Design review: an antibody Fv against an ArnR1-like protein

A leucine on a helix of the target stands out at this site: although its neighbors are glutamates, aromatic and aliphatic side chains from both antibody chains gather around it. The target is an ArnR1-like winged helix-turn-helix domain-containing protein from Nitrososphaerota, and the sequence used may be a single domain of it.

Target sequence: MSERWSPEDNETLWPWLLRGIYEMKGGVVGRTVLMTNVVEYIKAKNYWGNELELEKYLRINAGDSYRRNLYKITRWMIDRGFLRNHADFHEVSITRQGINMLGKHFPEFQ

Starting Fv: VH: EVQLVQSGAEVKKPGESLKISCKGSGYTFTDYYIGWVRQMPGKGLEWMGMIYPANSKTYYSEKFKVQVTISADKSISTAYLQWSSLKASDTAMYYCARDYSPKSIFYGYWGQGTLVTVSS VL: DIVMTQTPLSLSVTPGQPASISCRSSQSLLSPLGRTYLHWYLQKPGQSPQLLIYEASNRASGVPDRFSGSGSGTDFTLKISRVEAEDVGVYYCMQTRQSTYTFGQGTKVEIK

Structure prediction before any mutation:
């Protein structure tokens, strides 16, 4: 039985993607990252504790499904003001609102 | 109904090659990792490794990574466990297993096992 | 690799009495998401393993409610409130906290 992207997947993934963006750019608003590089950063840090779980949510090993899922979560985060879009919902930067939301979700960032 | 059907029992001699199979049915084969588990006679379960059939990404237990090859043929929904040169110590029951759900990282479905006997 | 240690390795139980099996991991199995990657399997005589409990405390579909799992971090317990003849077999804990999985040694449960 194949799973498709759901609203719950957005809620599961956004804090970790946002954390990765913040850590890659040292919390500097306006500096850009590529979302595929953010995913690789989070995998290397193993924040979820098992890289397979992140792979299953994003379907990293499923080609076109990976691109679509990453686009969906990136667009969702931009629509909520966490990120600013610089190119094709792929090159993004964290906003001040994004930094504030990261601090609310992860108390160690406050 | 999800089923994993393994190939039949094997009796081999040391030095021979062997490839055993695990055919999945009742689900989308490429959505799930398939794992392999060894059980030596009278012993416990040992995780050997697993494969994601969509792109053949594999993980191996360090103990087994140079001992066996795990592969899959997604066109026929089949995963394989393969030895190039069997040893007597490879005598064991071998199970394949599939994740409980697409987002689970634990096995919920098991094949019936393939008994491999390697004797001189 | 995360080492999984089960105690006892063998257990003989009078039918209808409770049983308790412990599993300890060499590292915490708790993730930052609050999930615990500890699972319990039963292998009945002559059968393939079957899933009993996933993520420390969740019963798999079709598993009787006399089975329960508890614990977090590194210490876990499987309990059978009233052992029945069909519960005989070897119980294994398994961790999936890392991409290389490991099983405990197994606990053989027999009826007196």
């Amino acid at each position: 039985m194949s799973e498709r992207w759901s609203p719950e997947d957005n809620e599961t993934l956004w804090p970790w993607l946002l954390r990765g963006i913040y850590e890659m750019k040292g919390g500097v608003v306006g500096r850009t990252v590529l979302m595929t590089n953010v995913v690789e950063y989070i995998k290397a840090k193993n924040y979820w504790g098992n890289e397979l779980e992140l792979e299953k949510y994003l379907r990293i090993n499923a080609g076109d499904s990976y691109r679509r899922n990453l686009y969906k979560i990136t667009r969702w985060m931009i629509d909520r003001g966490f990120l600013r879009n610089h190119a094709d919902f792929h090159e993004v930067s964290i906003t001040r609102q994004g930094i504030n939301m990261l601090g609310k979700h992860f108390p160690e960032f406050q | 109904e999800v089923q994993l059907v393994q190939s039949g029992a094997e009796v081999k001699k040391p030095g021979e090659s062997l490839k055993i199979s695990c055919k999945g049915s009742g689900y989308t084969f490429t959505d799930y990792y398939i794992g392999w588990v060894r059980q030596m006679p009278g012993k416990g379960l040992e995780w050997m490794g697993m494969i994601y059939p969509a792109n053949s990404k594999t993980y191996y237990s360090e103990k087994f990574k140079v001992q066996v090859t795990i592969s899959a043929d997604k066109s026929i929904s089949t995963a394989y466990l393969q030895w190039s040169s069997l040893k007597a110590s490879d005598t064991a029951m071998y199970y394949c297993a599939r994740d409980y759900s697409p987002k689970s990282i634990f096995y919920g479905y098991w094949g019936q096992g393939t008994l491999v006997t390697v004797s001189s | 690799d995360i080492v999984m240690t089960q105690t006892p390795l063998s257990l003989s139980v009078t039918p209808g009495q409770p049983a308790s099996i412990s599993c300890r991991s060499s590292q915490s199995l708790l993730s930052p998401l609050g999930r615990t990657y500890l699972h319990w399997y039963l292998q009945k005589p002559g059968q393939s393993p079957q899933l009993l409990i996933y993520e420390a405390s969740n019963r798999a579909s079709g598993v009787p409610d006399r089975f329960s799992g508890s614990g977090s971090g590194t210490d876990f317990t499987l309990k059978i409130s009233r052992v029945e003849a069909e519960d005989v077999g070897v119980y294994y804990c398994m961790q999936t906290r890392q991409s290389t999985y490991t099983f405990g040694q197994g606990t053989k449960v027999e009826i007196k």

Every structure and every change in binding here comes from computation, not measurement. Numbering is sequential along each chain and follows no antibody scheme. Antibody residues are marked heavy or light, and all others, such as that leucine, L52, belong to the target.

1. The first candidate substitutes P to N at position 102 of the heavy chain, in CDR-H3, where the proline rests against target E3. This is predicted to impair binding, so the starting design remains the current lead. The candidate cannot be placed reliably on the target, leaving its contacts unknown. Proline restricts the backbone, and its replacement may leave the loop less well shaped for the site.

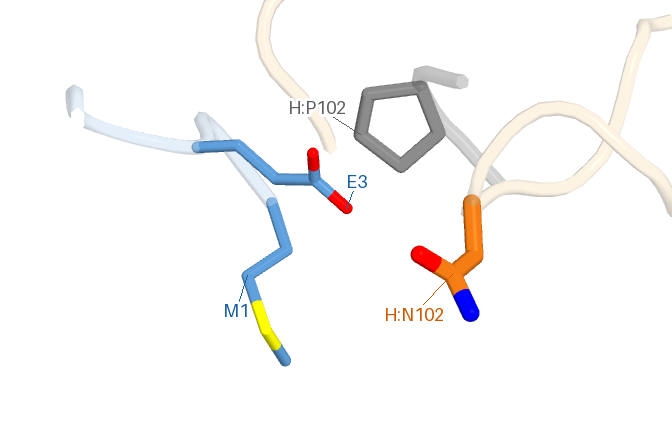
Heavy P to N at position 102, overlaid on the earlier pose, with the old side chain gray, the new one orange and target M1 and E3 blue. Here and below, any dashes link polar atoms that lie close in one sampled model; only those that persist from model to model count as bonds in the text.

2. Heavy K103, next along the loop, forms salt bridges with target E3 and D9 and lies against E3 and Y57. The candidate with K to M at position 103 underperforms in silico and is set aside. No dependable pose emerges. Methionine keeps much of lysine's length but has no charge, so lost pairing with the acidic residues is a likely cause.

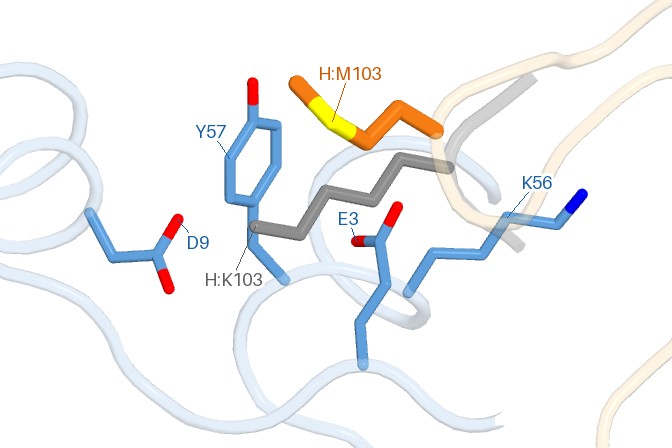
Heavy K to M at position 103, overlaid on the earlier pose beside target E3, D9, K56 and Y57.

3. In heavy CDR-H1, D to Y at position 31 replaces an aspartate that makes a salt bridge with target R59. The substitution is expected to reduce affinity and is not kept. The modelled complex is too uncertain to show what the tyrosine touches, but a bulky neutral ring plausibly suits the arginine less well than a carboxylate does.

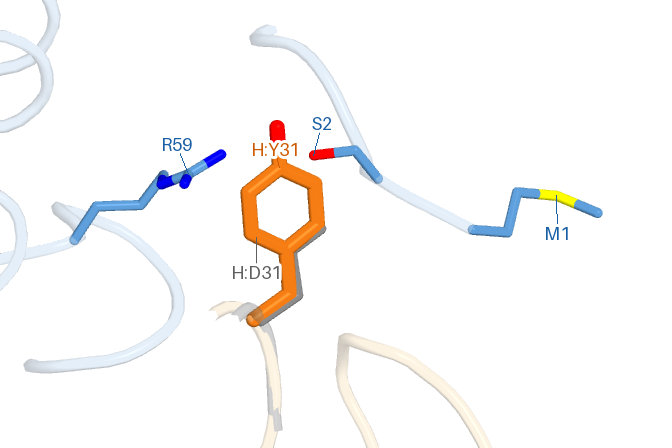
Heavy D to Y at position 31, overlaid on the earlier pose near target M1, S2 and R59.

4. Heavy Y33, also in CDR-H1, sits against target L52 and hydrogen-bonds to E55. Substituting Y to A at position 33 is predicted to improve binding, and this candidate becomes the current lead. The alanine has no consistent contact, but its surroundings adjust: heavy Y52 meets E55, heavy K57 meets N61, and the backbone of heavy D31 hydrogen-bonds to R59, while heavy K103 leaves Y57. Removing the ring may give the nearby loops room to settle against the target.

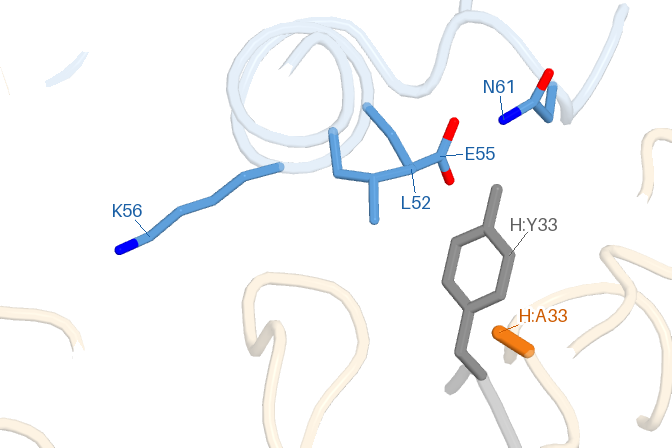
Heavy Y to A at position 33, with target L52, E55, K56 and N61.

5. This candidate combines heavy P to Y at position 102 with light Y to L at position 37. The proline touches target E3, while the light tyrosine lies against E53 and hydrogen-bonds to it. The pair is predicted to be severely damaging, and neither is kept. Heavy Y102 reaches E3, R4 and R59, and light L37 still touches E53 without the hydrogen bond. Among other shifts, heavy I105 leaves L52 and light R35 loses its bond to Y57. These losses may outweigh the added packing, though the effects of the substitutions cannot be separated.

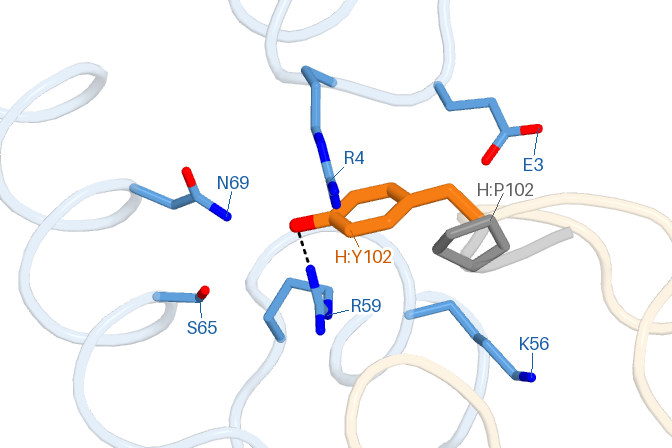
Heavy P to Y at position 102, with target residues including E3, R4, K56 and R59.

6. In CDR-H2, heavy Y59 covers target E51 and L52 and hydrogen-bonds to E51. Changing Y to D at position 59 is predicted to impair binding, and the current lead stands. The aspartate makes no lasting contact with the target. It is probably too short to replace the ring's packing, and its negative charge may be an added liability near E51.

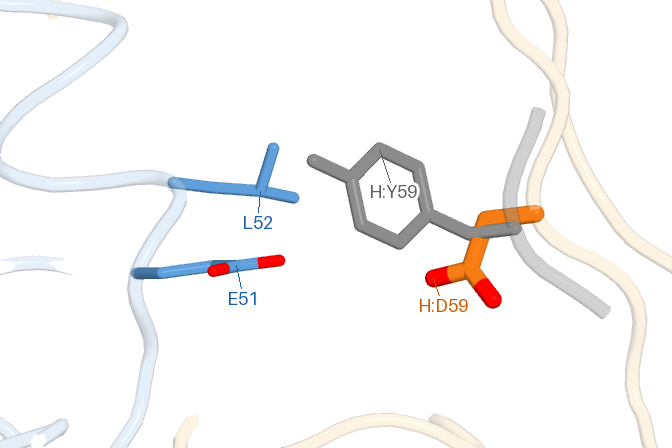
Heavy Y to D at position 59, with target E51 and L52.

7. Heavy A to G at position 54 comes together with light R to T at position 35. The alanine touches target A62, and the arginine hydrogen-bonds to Y57 while lying against the similarly charged K56. The candidate underperforms in silico by a wide margin and is dropped. Without a trustworthy pose, contacts cannot explain the result. Any relief of charge repulsion may be outweighed by the arginine's lost reach, a more flexible CDR-H2, or both.

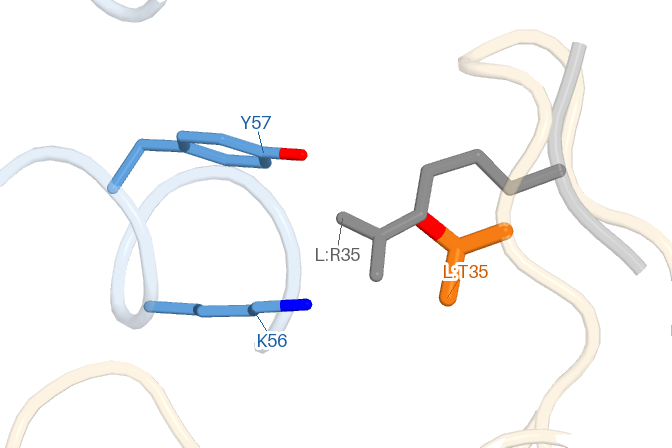
Light R to T at position 35, with target K56 and Y57.

8. In the current lead, heavy K103 holds a salt bridge with target D9. Substituting K to L at position 103 is expected to reduce affinity sharply, so the lysine stays. The candidate's placement is again unresolved. Since leucine and methionine are both nonpolar and both fall short, the positive charge seems to supply something that hydrophobic bulk cannot.

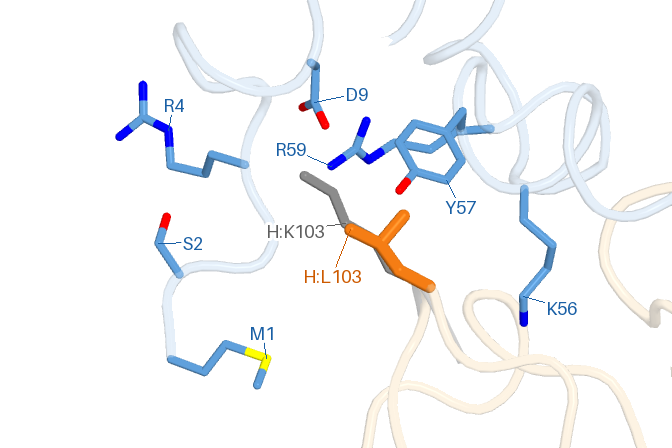
Heavy K to L at position 103, with target residues including R4, D9, K56 and Y57.

9. This candidate makes two heavy substitutions in CDR-H1, T to D at position 28 and I to Y at position 34. Neither original residue has a consistent contact with the target. The pair is predicted to be highly advantageous and joins heavy A33 in the current lead. The new side chains also make no regular contact, so the effect appears indirect. The backbone hydrogen bond to R59 moves from heavy D31 to heavy T30, heavy A33 now touches L52, and heavy Y52 gains K56. Target N61 loses its packing with heavy Y52 and its hydrogen bond with heavy N55. The loop may be seated differently, but this candidate alone cannot show which substitution is responsible.

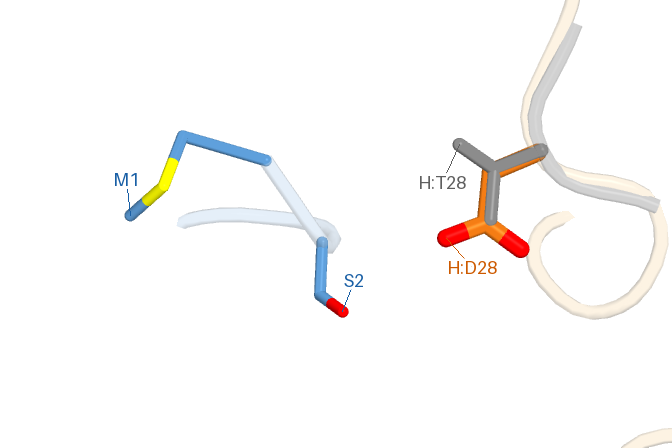
Heavy T to D at position 28, with the earlier binder overlaid on the new pose near target M1 and S2.

10. Heavy D to N at position 31 is paired with light Y to G at position 101. The aspartate has its salt bridge with target R59, while the CDR-L3 tyrosine only grazes N50 and L52. Together they are predicted to impair binding greatly and are discarded. Heavy N31 merely brushes R59, N61, A62 and G63, and light G101 has no persistent contact. Heavy T30 loses its backbone bond to R59, and heavy A33 leaves L52. A preference for an acid at heavy 31 would fit both this candidate and candidate 3, but removing the light ring could also loosen the surface around L52.

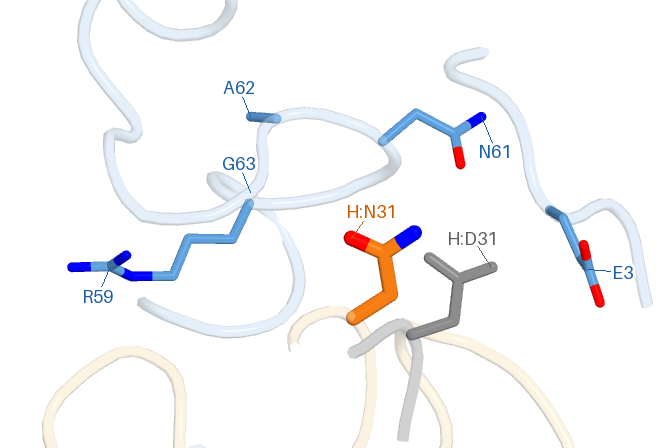
Heavy D to N at position 31, with target E3, R59, N61, A62 and G63.

11. Heavy Y59 still rests on target E51 and L52 in the current lead. The candidate with Y to N at position 59 underperforms heavily in silico, and the tyrosine is retained. Like aspartate, asparagine fails to keep contact with the target. Because it is neutral, charge repulsion cannot explain both outcomes, and the missing ring is the likelier common cause.

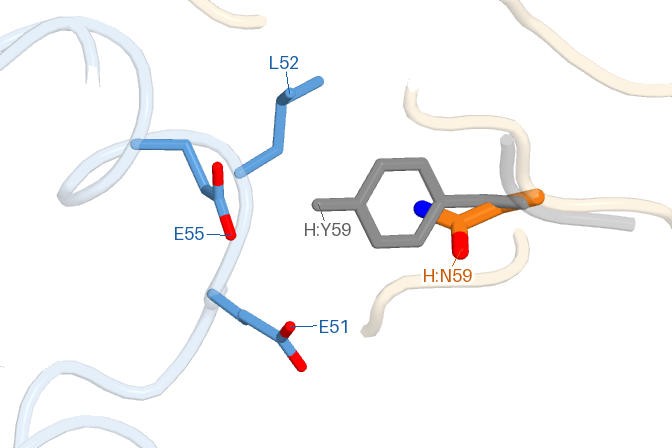
Heavy Y to N at position 59, with target E51, L52 and E55.

12. Heavy D to T at position 28 restores the starting residue while leaving heavy Y34 in place. The aspartate it replaces has no regular target contact. The reversal is predicted to be very damaging, so heavy D28 stays. Threonine makes no regular contact either, but heavy T30 loses its backbone bond to R59 and heavy K103 no longer lies closely against D9. This isolates the aspartate as important, at least alongside heavy Y34. Direct contacts do not explain why; it may act through loop shape or longer-range electrostatics.

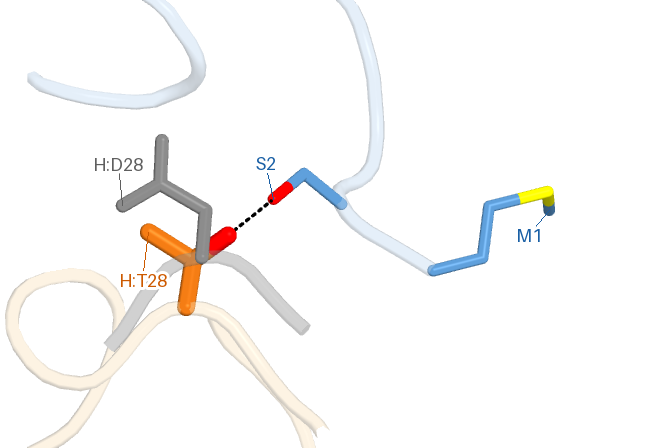
Heavy D to T at position 28, with target M1 and S2.

13. In heavy CDR-H2, this candidate carries Y to P at position 52 and K to R at position 57. The tyrosine spans target L52, E55 and K56, and the lysine forms salt bridges with E51 and E55 while sitting near the positive K43. The combination is expected to reduce affinity substantially and is not adopted. Proline touches only L52, and arginine keeps the E55 bridge and the proximity to K43 but loses E51. Heavy N55 also disengages from I60 and N61. Reduced packing, an altered backbone and poorer charge pairing could each contribute.

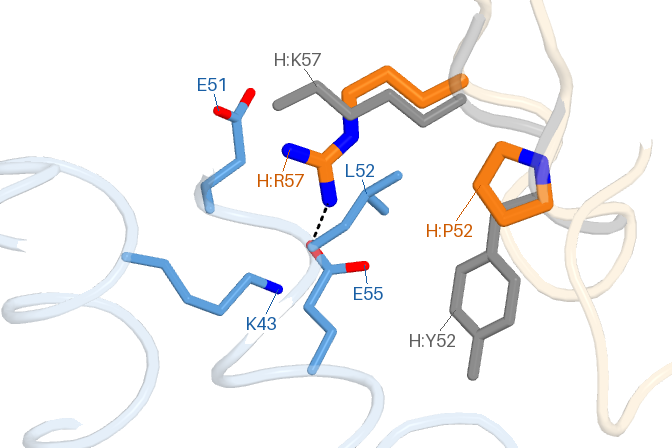
Heavy Y to P at position 52 and K to R at position 57, with the earlier binder overlaid on the new pose beside target K43, E51, L52 and E55.

14. Heavy Y to M at position 52 accompanies light L to V at position 33. The tyrosine lies across target L52, E55 and K56, and the CDR-L1 leucine nestles against T12, W16 and W48. This candidate is predicted to impair binding severely, leaving the current lead unchanged. Methionine touches only L52. Valine gives up T12 but keeps the tryptophans and adds Y47, including a hydrogen bond between backbones. Elsewhere, R59 loses its salt bridge with heavy D31 and its bond to the heavy T30 backbone. Methionine and proline shed the same contacts, which suggests that the ring matters, although neither is tested alone.

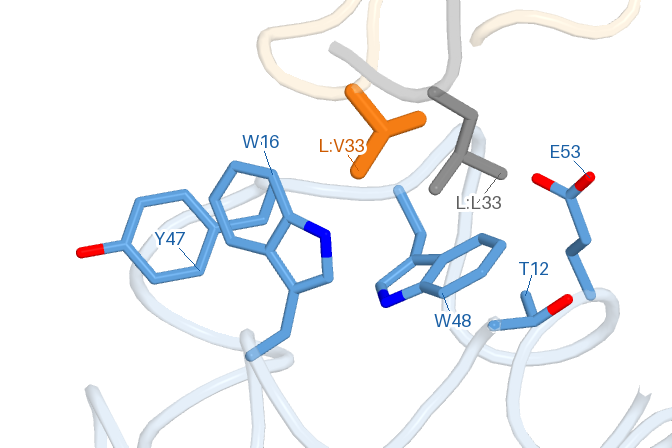
Light L to V at position 33, with target T12, W16, Y47, W48 and E53.

15. Light L to G at position 33 changes only the leucine that meets target T12, W16 and W48. The substitution is predicted to be strongly damaging and is not carried forward. Glycine makes just a glancing contact with W16, light P32 leaves W48, and the hydrogen bond from light R97 moves from the backbone of W48 to that of G49. The tryptophans probably need a nonpolar side chain large enough to cover them.

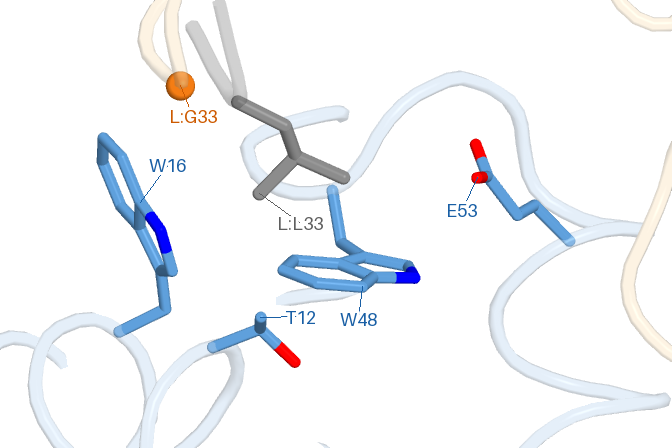
Light L to G at position 33, with target T12, W16, W48 and E53.

The best design overall is candidate 9, which carries three heavy substitutions: T to D at position 28, Y to A at position 33 and I to Y at position 34. It far outperforms the starting design in silico, and its interface is modelled with confidence.

Final Fv: VH: EVQLVQSGAEVKKPGESLKISCKGSGYDFTDYAYGWVRQMPGKGLEWMGMIYPANSKTYYSEKFKVQVTISADKSISTAYLQWSSLKASDTAMYYCARDYSPKSIFYGYWGQGTLVTVSS VL: DIVMTQTPLSLSVTPGQPASISCRSSQSLLSPLGRTYLHWYLQKPGQSPQLLIYEASNRASGVPDRFSGSGSGTDFTLKISRVEAEDVGVYYCMQTRQSTYTFGQGTKVEIK

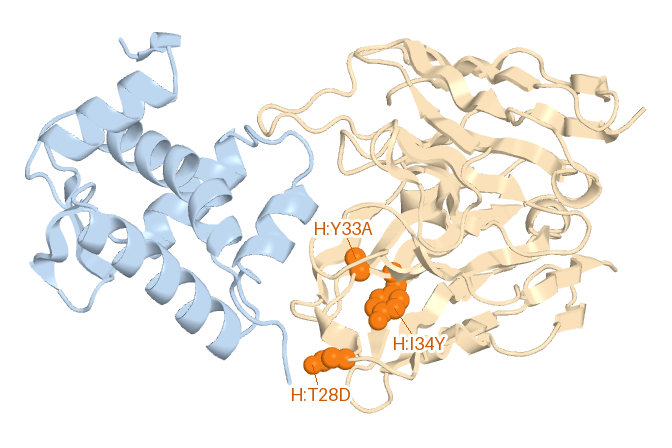
The whole final complex, with the target pale blue, the binder pale orange and the side chains that differ from the start as orange spheres.

The predictions favor a binder that surrounds target L52 with nonpolar surface, supplied here by heavy A33, M50, Y52, Y59 and I105. Alanine is preferred to tyrosine at heavy 33, whereas tyrosine is preferred to short polar residues at heavy 59. The ring at heavy 52 also looks worth keeping, on evidence from paired substitutions only. A second nonpolar patch, at target W16 and W48, is covered by light P32 and L33, with leucine clearly favored over glycine.

Around these patches, the predictions favor complementary charges, most clearly lysine at heavy 103 facing D9 and aspartate at heavy 31 facing R59. The model also pairs heavy K57 with E51 and E55, heavy D99 with K56, and light R35 and Y37 with E53, though none of these is tested alone. Loop residues appear to matter too: proline is preferred at heavy 102, and aspartate at heavy 28 is favored alongside heavy Y34 despite having no regular target contact. The changes to avoid, on this computed evidence, are neutralizing the partners of D9 and R59, trimming heavy Y59, stripping the side chain from light L33, and reverting heavy D28.